# Side-chain replacements in a nanobody against a bacterial plasmid stabilization protein

The nanobody covered a surface of a bacterial plasmid stabilization protein formed by helices and an N-terminal strand, where a phenylalanine-rich patch lay among charged and polar side chains. All structures and binding outcomes described here were computed, not measured.

Target sequence: MQIYFTENFKKKFNKLPGKIQDKFEKRLDMFIKTPSHPFLKVHPLRGNLIGYRAFSVTGDYRVVYKLIDKNSAKFISIGTHAQVYE

Starting nanobody: QVQLVESGGGSVQAGGSLRLSCAASGNSSFLNVMGWFRQGPGKEREGVASIRTGDGKTYYTDSVKGRFTISQDNAKNTIYLQMNSLKPEDTAMYFCAGRFSKSSGLLDPSAFTYWGRGTQVTVSS

Predicted complex (target, then binder):
Amino acid sequence: MQIYFTENFKKKFNKLPGKIQDKFEKRLDMFIKTPSHPFLKVHPLRGNLIGYRAFSVTGDYRVVYKLIDKNSAKFISIGTHAQVYE
Amino acid sequence: QVQLVESGGGSVQAGGSLRLSCAASGNSSFLNVMGWFRQGPGKEREGVASIRTGDGKTYYTDSVKGRFTISQDNAKNTIYLQMNSLKPEDTAMYFCAGRFSKSSGLLDPSAFTYWGRGTQVTVSS
Repeated sequence: MQIYFTENFKKKFNKLPGKIQDKFEKRLDMFIKTPSHPFLKVHPLRGNLIGYRAFSVTGDYRVVYKLIDKNSAKFISIGTHAQVYE
Repeated sequence: QVQLVESGGGSVQAGGSLRLSCAASGNSSFLNVMGWFRQGPGKEREGVASIRTGDGKTYYTDSVKGRFTISQDNAKNTIYLQMNSLKPEDTAMYFCAGRFSKSSGLLDPSAFTYWGRGTQVTVSS
């Protein structure tokens, strides 16, 4: 799985606590190798976010992404549940 | 997409020097740590040196301190490993790696997400 990052994702990631950055790195490695891994709790989003997906980093933190094709994803945002679903 | 390409490997006599380069492309400005790792025959991949790209802080495994120097050229998105006083035990496949998190695990291979294909270094006695 190839990953592309938006500028919004990069900005939000760089503001995260170091511990959350570390957990993202591990979940990113898991996502690249096995996008459907159960620990990621991947699910489609609804409403205004239809066509996007989310996976869990740790606790309340989520990554919002969209599949570009079968081998590529674009990461849109990262943050707490409230922050990413606004 | 992040891509890492190593160069500069080869064969050298003990006591000699080599300089490795790793060029990063794609989203490379987002990699907050880059480093060099090596894997010798029948051995586990181990950390050699790493650098935090934002402040230039460097880290080395004990066996290379005083002999190897990691450096960066941020304008070219490239890191280097200057290897001096080479020993036969430095013989390995050398890999460039990168990660996004700034925190601990700076020489731990399991903490790095992107990897180059490696370049062979062979040191003859």

Numbering ran sequentially along each chain, without an antibody scheme. Each step altered the incumbent, the best binder up to that point, and was compared with it.

## Step 1: phenylalanine 30 to tyrosine

The binder's Phe30, in the CDR1 loop, rested against target Phe5, Phe9, Lys10 and Phe13. The replacement ranked far worse, and no reliable complex was predicted. This largely nonpolar pocket probably had neither room nor a partner for the added hydroxyl.

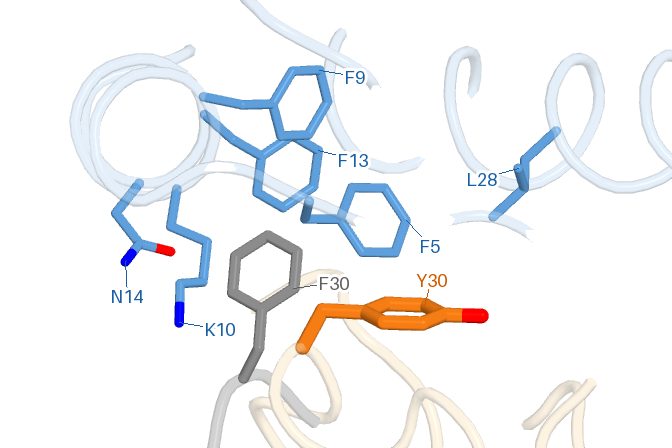
Phenylalanine 30 to tyrosine near target Phe5, Phe9 and Phe13, with the old side chain gray, the new one orange and target residues blue. Dashes in these pictures mark polar contacts in a single prediction; only those that persist from model to model count as bonds in the text.

## Step 2: threonine 113 to serine

In CDR3, Thr113 hydrogen-bonded to target Glu25 and lay against Leu28. Computed binding was essentially unchanged, so the incumbent stayed. Serine kept the hydrogen bond without the Leu28 contact, suggesting that threonine's methyl group contributed little.

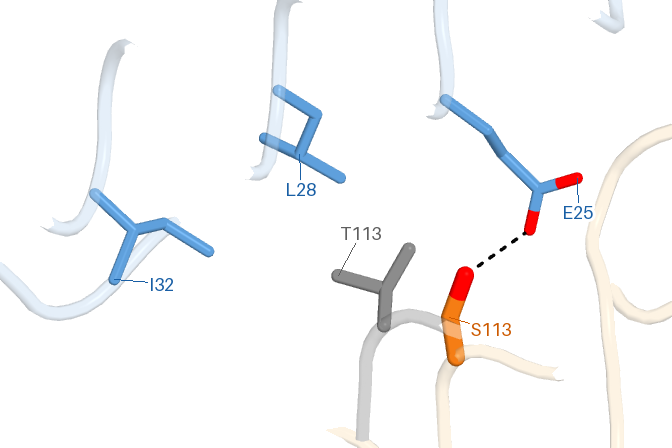
Threonine 113 to serine near target Glu25 and Leu28.

## Step 3: phenylalanine 30 to tyrosine, serine 101 to phenylalanine

Phe30 occupied the aromatic pocket, while CDR3's Ser101 nestled against target Gln21 and Asp22, hydrogen-bonding to Asp22 and, through its backbone, to Glu25. Computed binding fell sharply, leaving the pose uncertain. Tyr30 alone had done as much, obscuring any effect of Phe101.

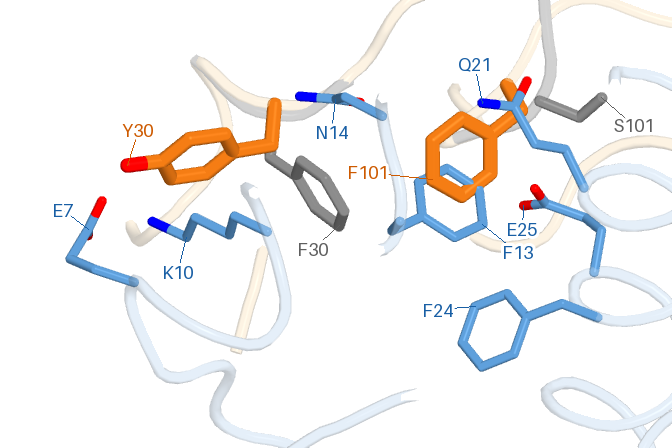
Phenylalanine 30 to tyrosine and serine 101 to phenylalanine, overlaid on the earlier pose near target Phe13 and Gln21.

## Step 4: phenylalanine 30 to threonine, serine 101 to arginine

The same pocket residue and Asp22-bonded serine were replaced. This pair ranked far worse and could not be placed dependably. Threonine may have underfilled the pocket, or arginine may have been too long despite the acidic neighbors.

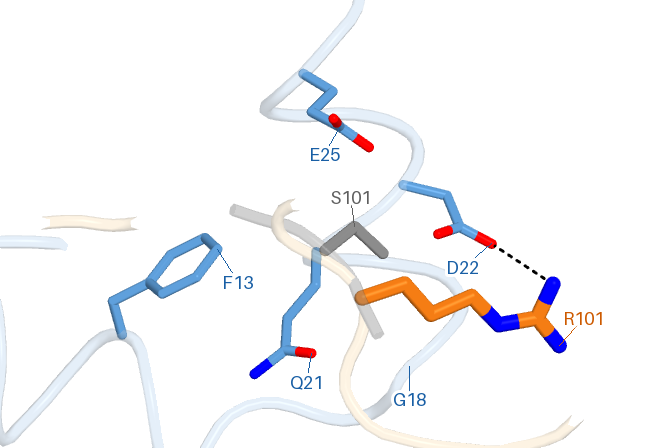
Serine 101 to arginine near target Gln21, Asp22 and Glu25.

## Step 5: serine 101 to leucine, serine 104 to histidine

Ser101 bonded to target Asp22, which Ser104 only grazed. Computed binding dropped steeply, with no trustworthy pose. Since Phe30 was intact, added CDR3 bulk or the missing Ser101 hydroxyl was the likely cause.

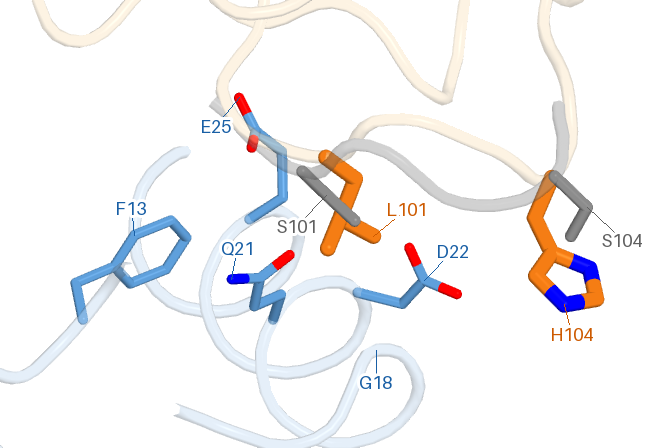
Serine 101 to leucine and serine 104 to histidine, overlaid on the earlier pose near target Asp22.

## Step 6: serine 103 to alanine, threonine 113 to glycine

These CDR3 residues hydrogen-bonded to target Asp22 and Glu25, respectively. The variant ranked worse, and its placement was unresolved. Both replacements removed a hydroxyl, plausibly depriving the two carboxylates of partners.

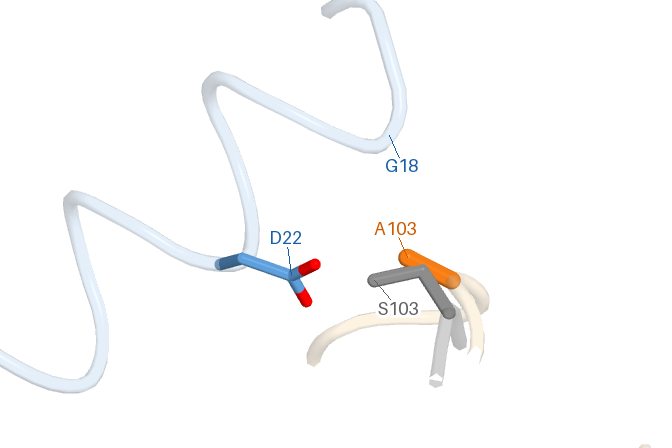
Serine 103 to alanine near target Gly18 and Asp22.

## Step 7: asparagine 27 to serine, phenylalanine 100 to proline

CDR1's Asn27 hydrogen-bonded to target Lys10. CDR3's Phe100 lay against Phe5, Phe13, Glu25 and Leu28, with a backbone hydrogen bond to Glu25. Computed binding went down, and no convincing complex emerged. Proline lacks both an aromatic ring and a backbone NH, a likely explanation, although Ser27 may have contributed.

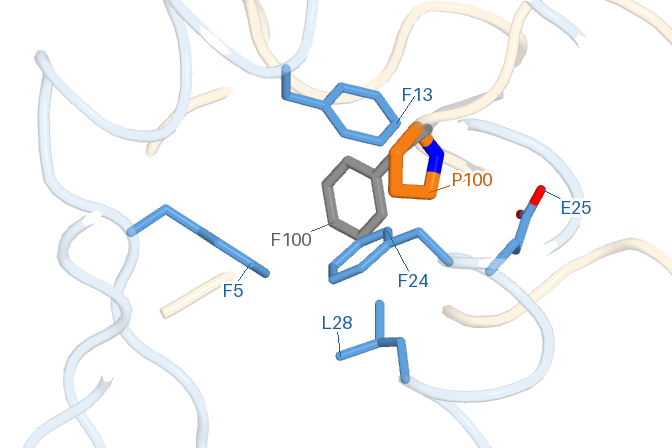
Phenylalanine 100 to proline near target Phe5, Phe13 and Glu25.

## Step 8: serine 101 to asparagine, serine 104 to asparagine

Both serines faced target Asp22, Ser101 closely and Ser104 marginally. The design ranked far below the incumbent, without a credible pose. Asparagine can also donate hydrogen bonds, so polarity alone seemed insufficient and size probably mattered.

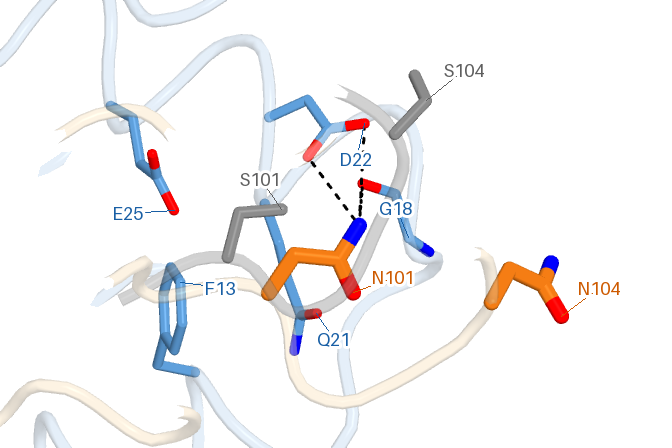
Serine 101 to asparagine and serine 104 to asparagine near target Gln21 and Asp22.

## Step 9: phenylalanine 100 to proline, tyrosine 114 to serine

Phe100 covered the nonpolar patch, whereas Tyr114 in CDR3 merely brushed target Ile3, Phe5 and Ile32. A worse ranking followed, with the binding geometry undetermined. Pro100, shared with step 7, was the likelier cause but was never tested alone.

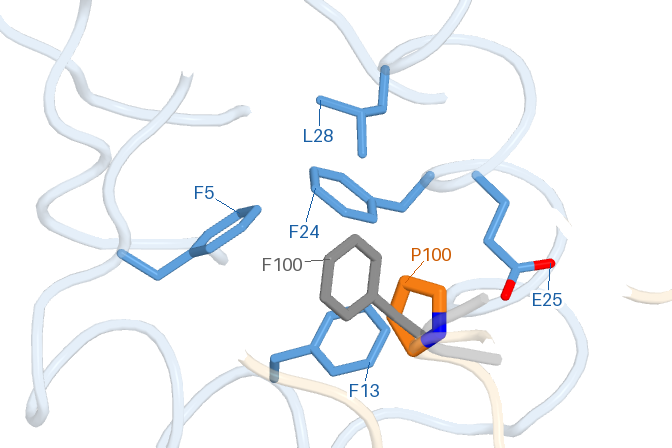
Phenylalanine 100 to proline near target Phe13, Glu25 and Leu28.

## Step 10: phenylalanine 30 to methionine, phenylalanine 100 to tyrosine

Both rings pressed on target Phe5 and Phe13. Computed binding went up, and this design became the incumbent. Met30 and Tyr100 retained their predecessors' contacts. The binder's Asn27 and Ser101 gained hydrogen bonds to the backbones of target Ile3 and Gly18, respectively, and its Ser29 gained one to Lys10, while Thr113 left Leu28. Flexible methionine may have let the loops settle more closely, but neither replacement could be credited separately.

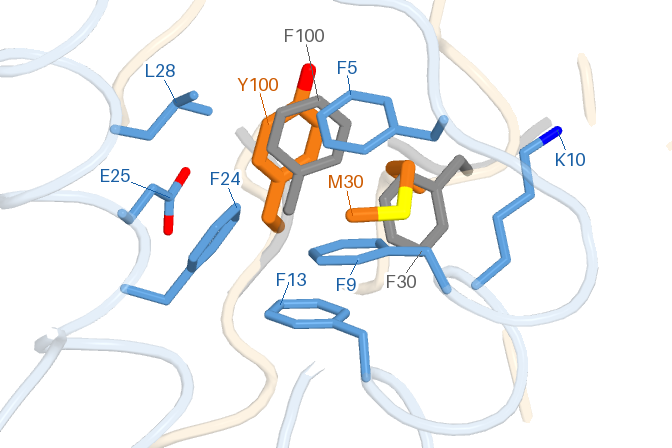
Phenylalanine 30 to methionine and phenylalanine 100 to tyrosine near target Phe5, Phe9 and Phe13.

## Step 11: serine 29 to aspartate, threonine 113 to lysine

The binder's Ser29, in CDR1, hydrogen-bonded to target Lys10, and Thr113 to Glu25. The pair ranked better and was carried forward. The new aspartate formed a salt bridge with Lys10, though close to the like-charged target Glu7, and Lys113 formed one with the target's own Asp29. Charge pairing plausibly outweighed that repulsion and the loss of some hydrogen bonds.

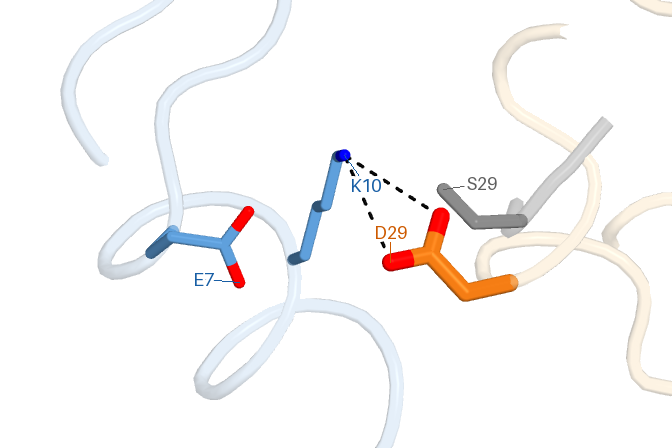
Serine 29 to aspartate near target Glu7 and Lys10.

## Step 12: serine 28 to alanine, lysine 113 to serine

CDR1's Ser28 had no persistent target contact, while Lys113 paired with target Asp29. Computed binding rose, giving a new incumbent. Ala28 also made no lasting contact, Ser113 restored the Glu25 hydrogen bond, and binder Asn27 displaced Gln1 as a partner of the target's Ile3 backbone. The lysine's salt bridge was apparently dispensable.

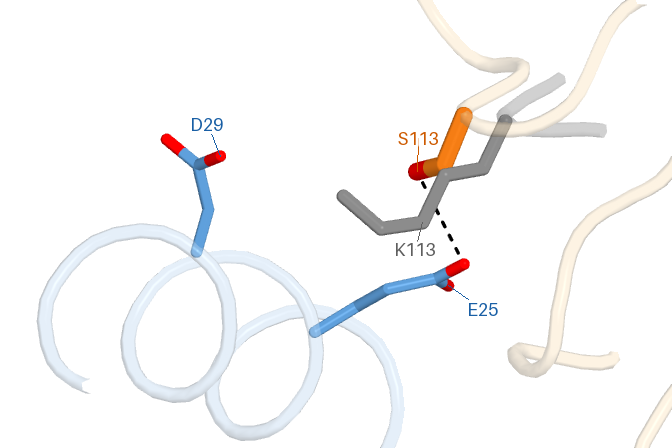
Lysine 113 to serine near target Glu25 and Asp29.

## Step 13: serine 101 to isoleucine, lysine 102 to histidine

Ser101 hydrogen-bonded to target Gly18, Asp22 and Glu25, and neighboring Lys102 to Gln21 and the Leu16 backbone. The variant ranked far worse and lacked a dependable pose. Branched isoleucine probably disrupted this polar network, and histidine may have lacked lysine's reach.

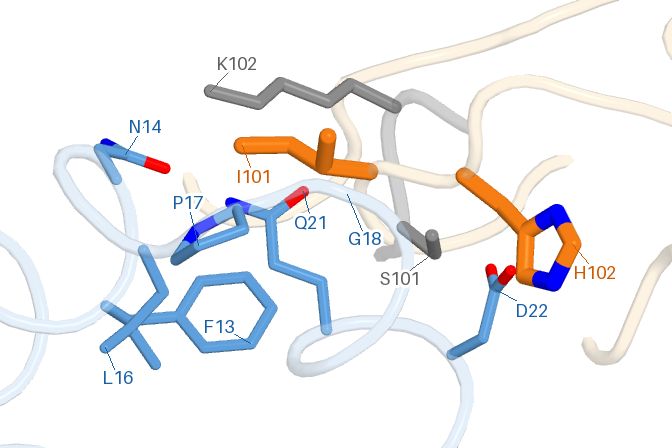
Serine 101 to isoleucine and lysine 102 to histidine, overlaid on the earlier pose near target Leu16, Gln21 and Asp22.

## Step 14: aspartate 29 to asparagine

The binder's Asp29 formed a salt bridge with target Lys10, close to Glu7. The ranking scarcely moved, and aspartate was retained. Asparagine still lay against Lys10, and relief from Glu7 repulsion may have offset the lost bridge.

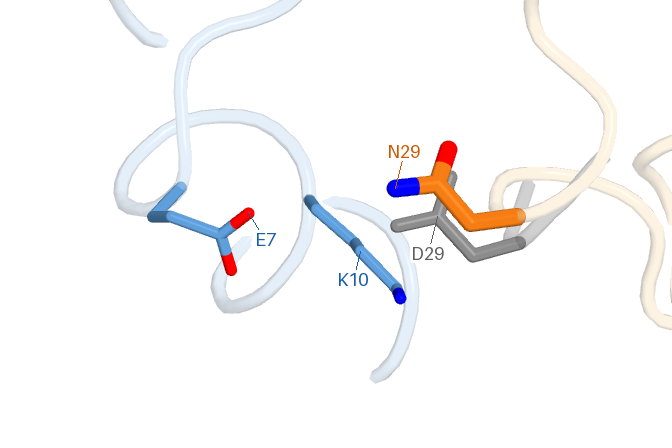
Aspartate 29 to asparagine near target Glu7 and Lys10.

## Step 15: asparagine 32 to threonine, serine 103 to aspartate

CDR1's Asn32 hydrogen-bonded to target Asn14, while Ser103 touched Gly18 and bonded to Asp22. Computed binding went down markedly. Thr32 lost steady contact, and Asp103 stayed against Gly18 but set a negative charge beside Asp22. Repulsion likely compounded the loss of hydrogen bonds.

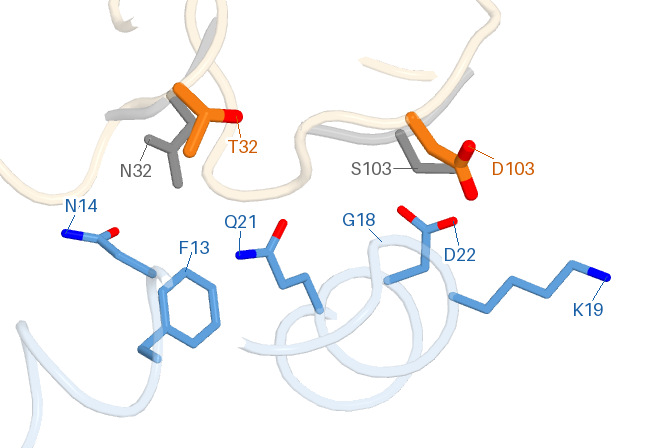
Asparagine 32 to threonine and serine 103 to aspartate near target Asn14, Gly18 and Asp22.

## Step 16: serine 101 to isoleucine, lysine 102 to phenylalanine

Ser101 and Lys102 made their hydrogen bonds around target Gln21. The result ranked far worse, with no reliable arrangement of the chains. Neither new side chain could hydrogen-bond, which presumably suited this polar site poorly.

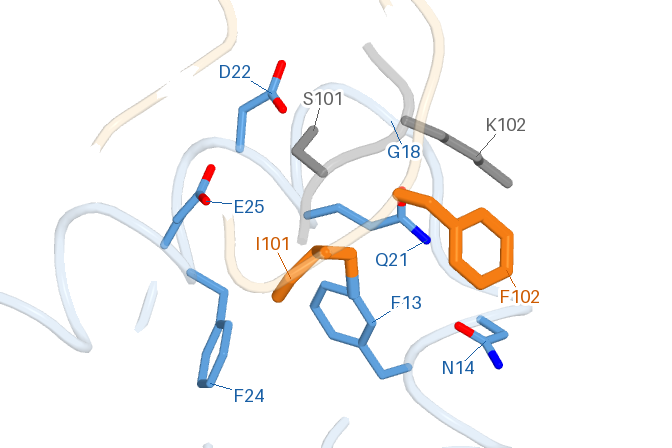
Serine 101 to isoleucine and lysine 102 to phenylalanine near target Gly18, Gln21 and Asp22.

## Step 17: aspartate 29 to leucine, serine 113 to isoleucine

The binder's Asp29 paired with target Lys10, and Ser113 bonded to Glu25. Computed binding declined sharply. Leu29 hardly reached Lys10, Ile113 lay against Glu25 without hydrogen-bonding, and binder Lys102 lost its Leu16 bond. A new salt bridge from binder Arg99 to Glu25 apparently could not compensate for placing nonpolar groups beside charged ones.

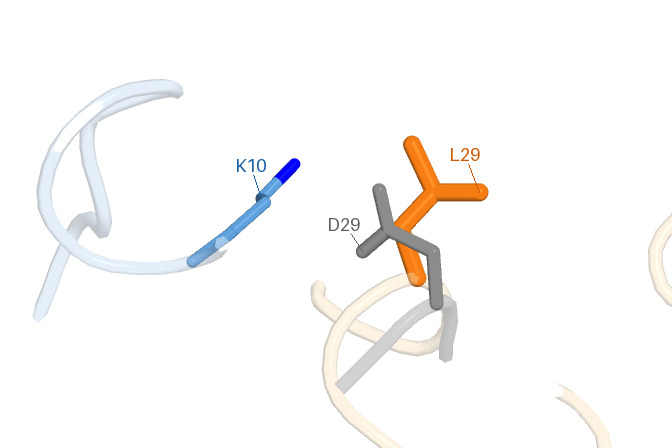
Aspartate 29 to leucine near target Lys10.

## Step 18: arginine 52 to tyrosine

Arg52, in CDR2, had no stable contact with the target. Its replacement ranked better and became the incumbent. Tyr52 likewise made none, although binder Gln1 gained contact with target Ile3 and Lys102 lost its Leu16 bond. These contacts did not explain the improvement.

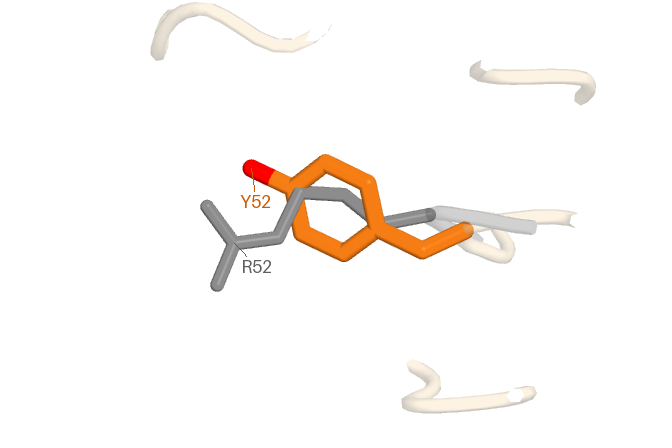
Arginine 52 to tyrosine, with no target residue near enough to be drawn.

## The resulting nanobody

The design from step 18 was the best overall, ranking far above the start with a confidently predicted interface. It carried Ala28, Asp29, Met30, Tyr52, Tyr100 and Ser113.

Final sequence: QVQLVESGGGSVQAGGSLRLSCAASGNADMLNVMGWFRQGPGKEREGVASIYTGDGKTYYTDSVKGRFTISQDNAKNTIYLQMNSLKPEDTAMYFCAGRYSKSSGLLDPSAFSYWGRGTQVTVSS

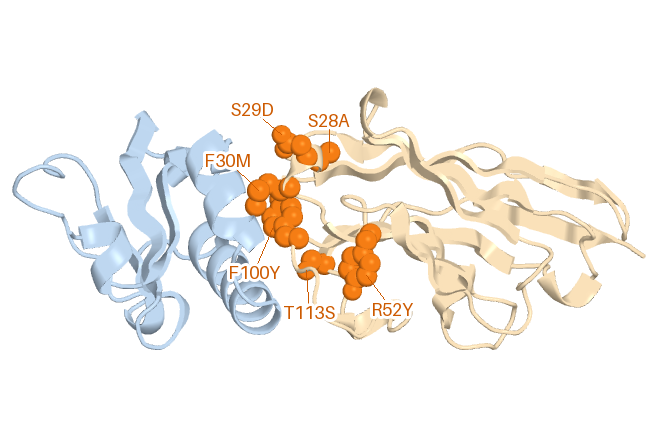
The final complex, with the target pale blue, the binder pale orange and side chains differing from the start as orange spheres.

## What the predictions favored

The predictions favored hydrophobic side chains at binder positions 30 and 100, covering target Phe5 and Phe13. Methionine with tyrosine ranked above paired phenylalanines. Designs with tyrosine or threonine at 30, or proline at 100, ranked lower.

Around this core, they favored polar partners: small serines at 101 and 103 for target Asp22, serine or threonine at 113 for Glu25, and aspartate or asparagine at 29 for Lys10. Binder Asn27, Asn32 and Lys102 supplied further modelled hydrogen bonds.

Features to avoid, inferred from paired replacements, were larger residues at 101, negative charge beside target Asp22, and nonpolar side chains in place of the partners of Lys10 and Glu25.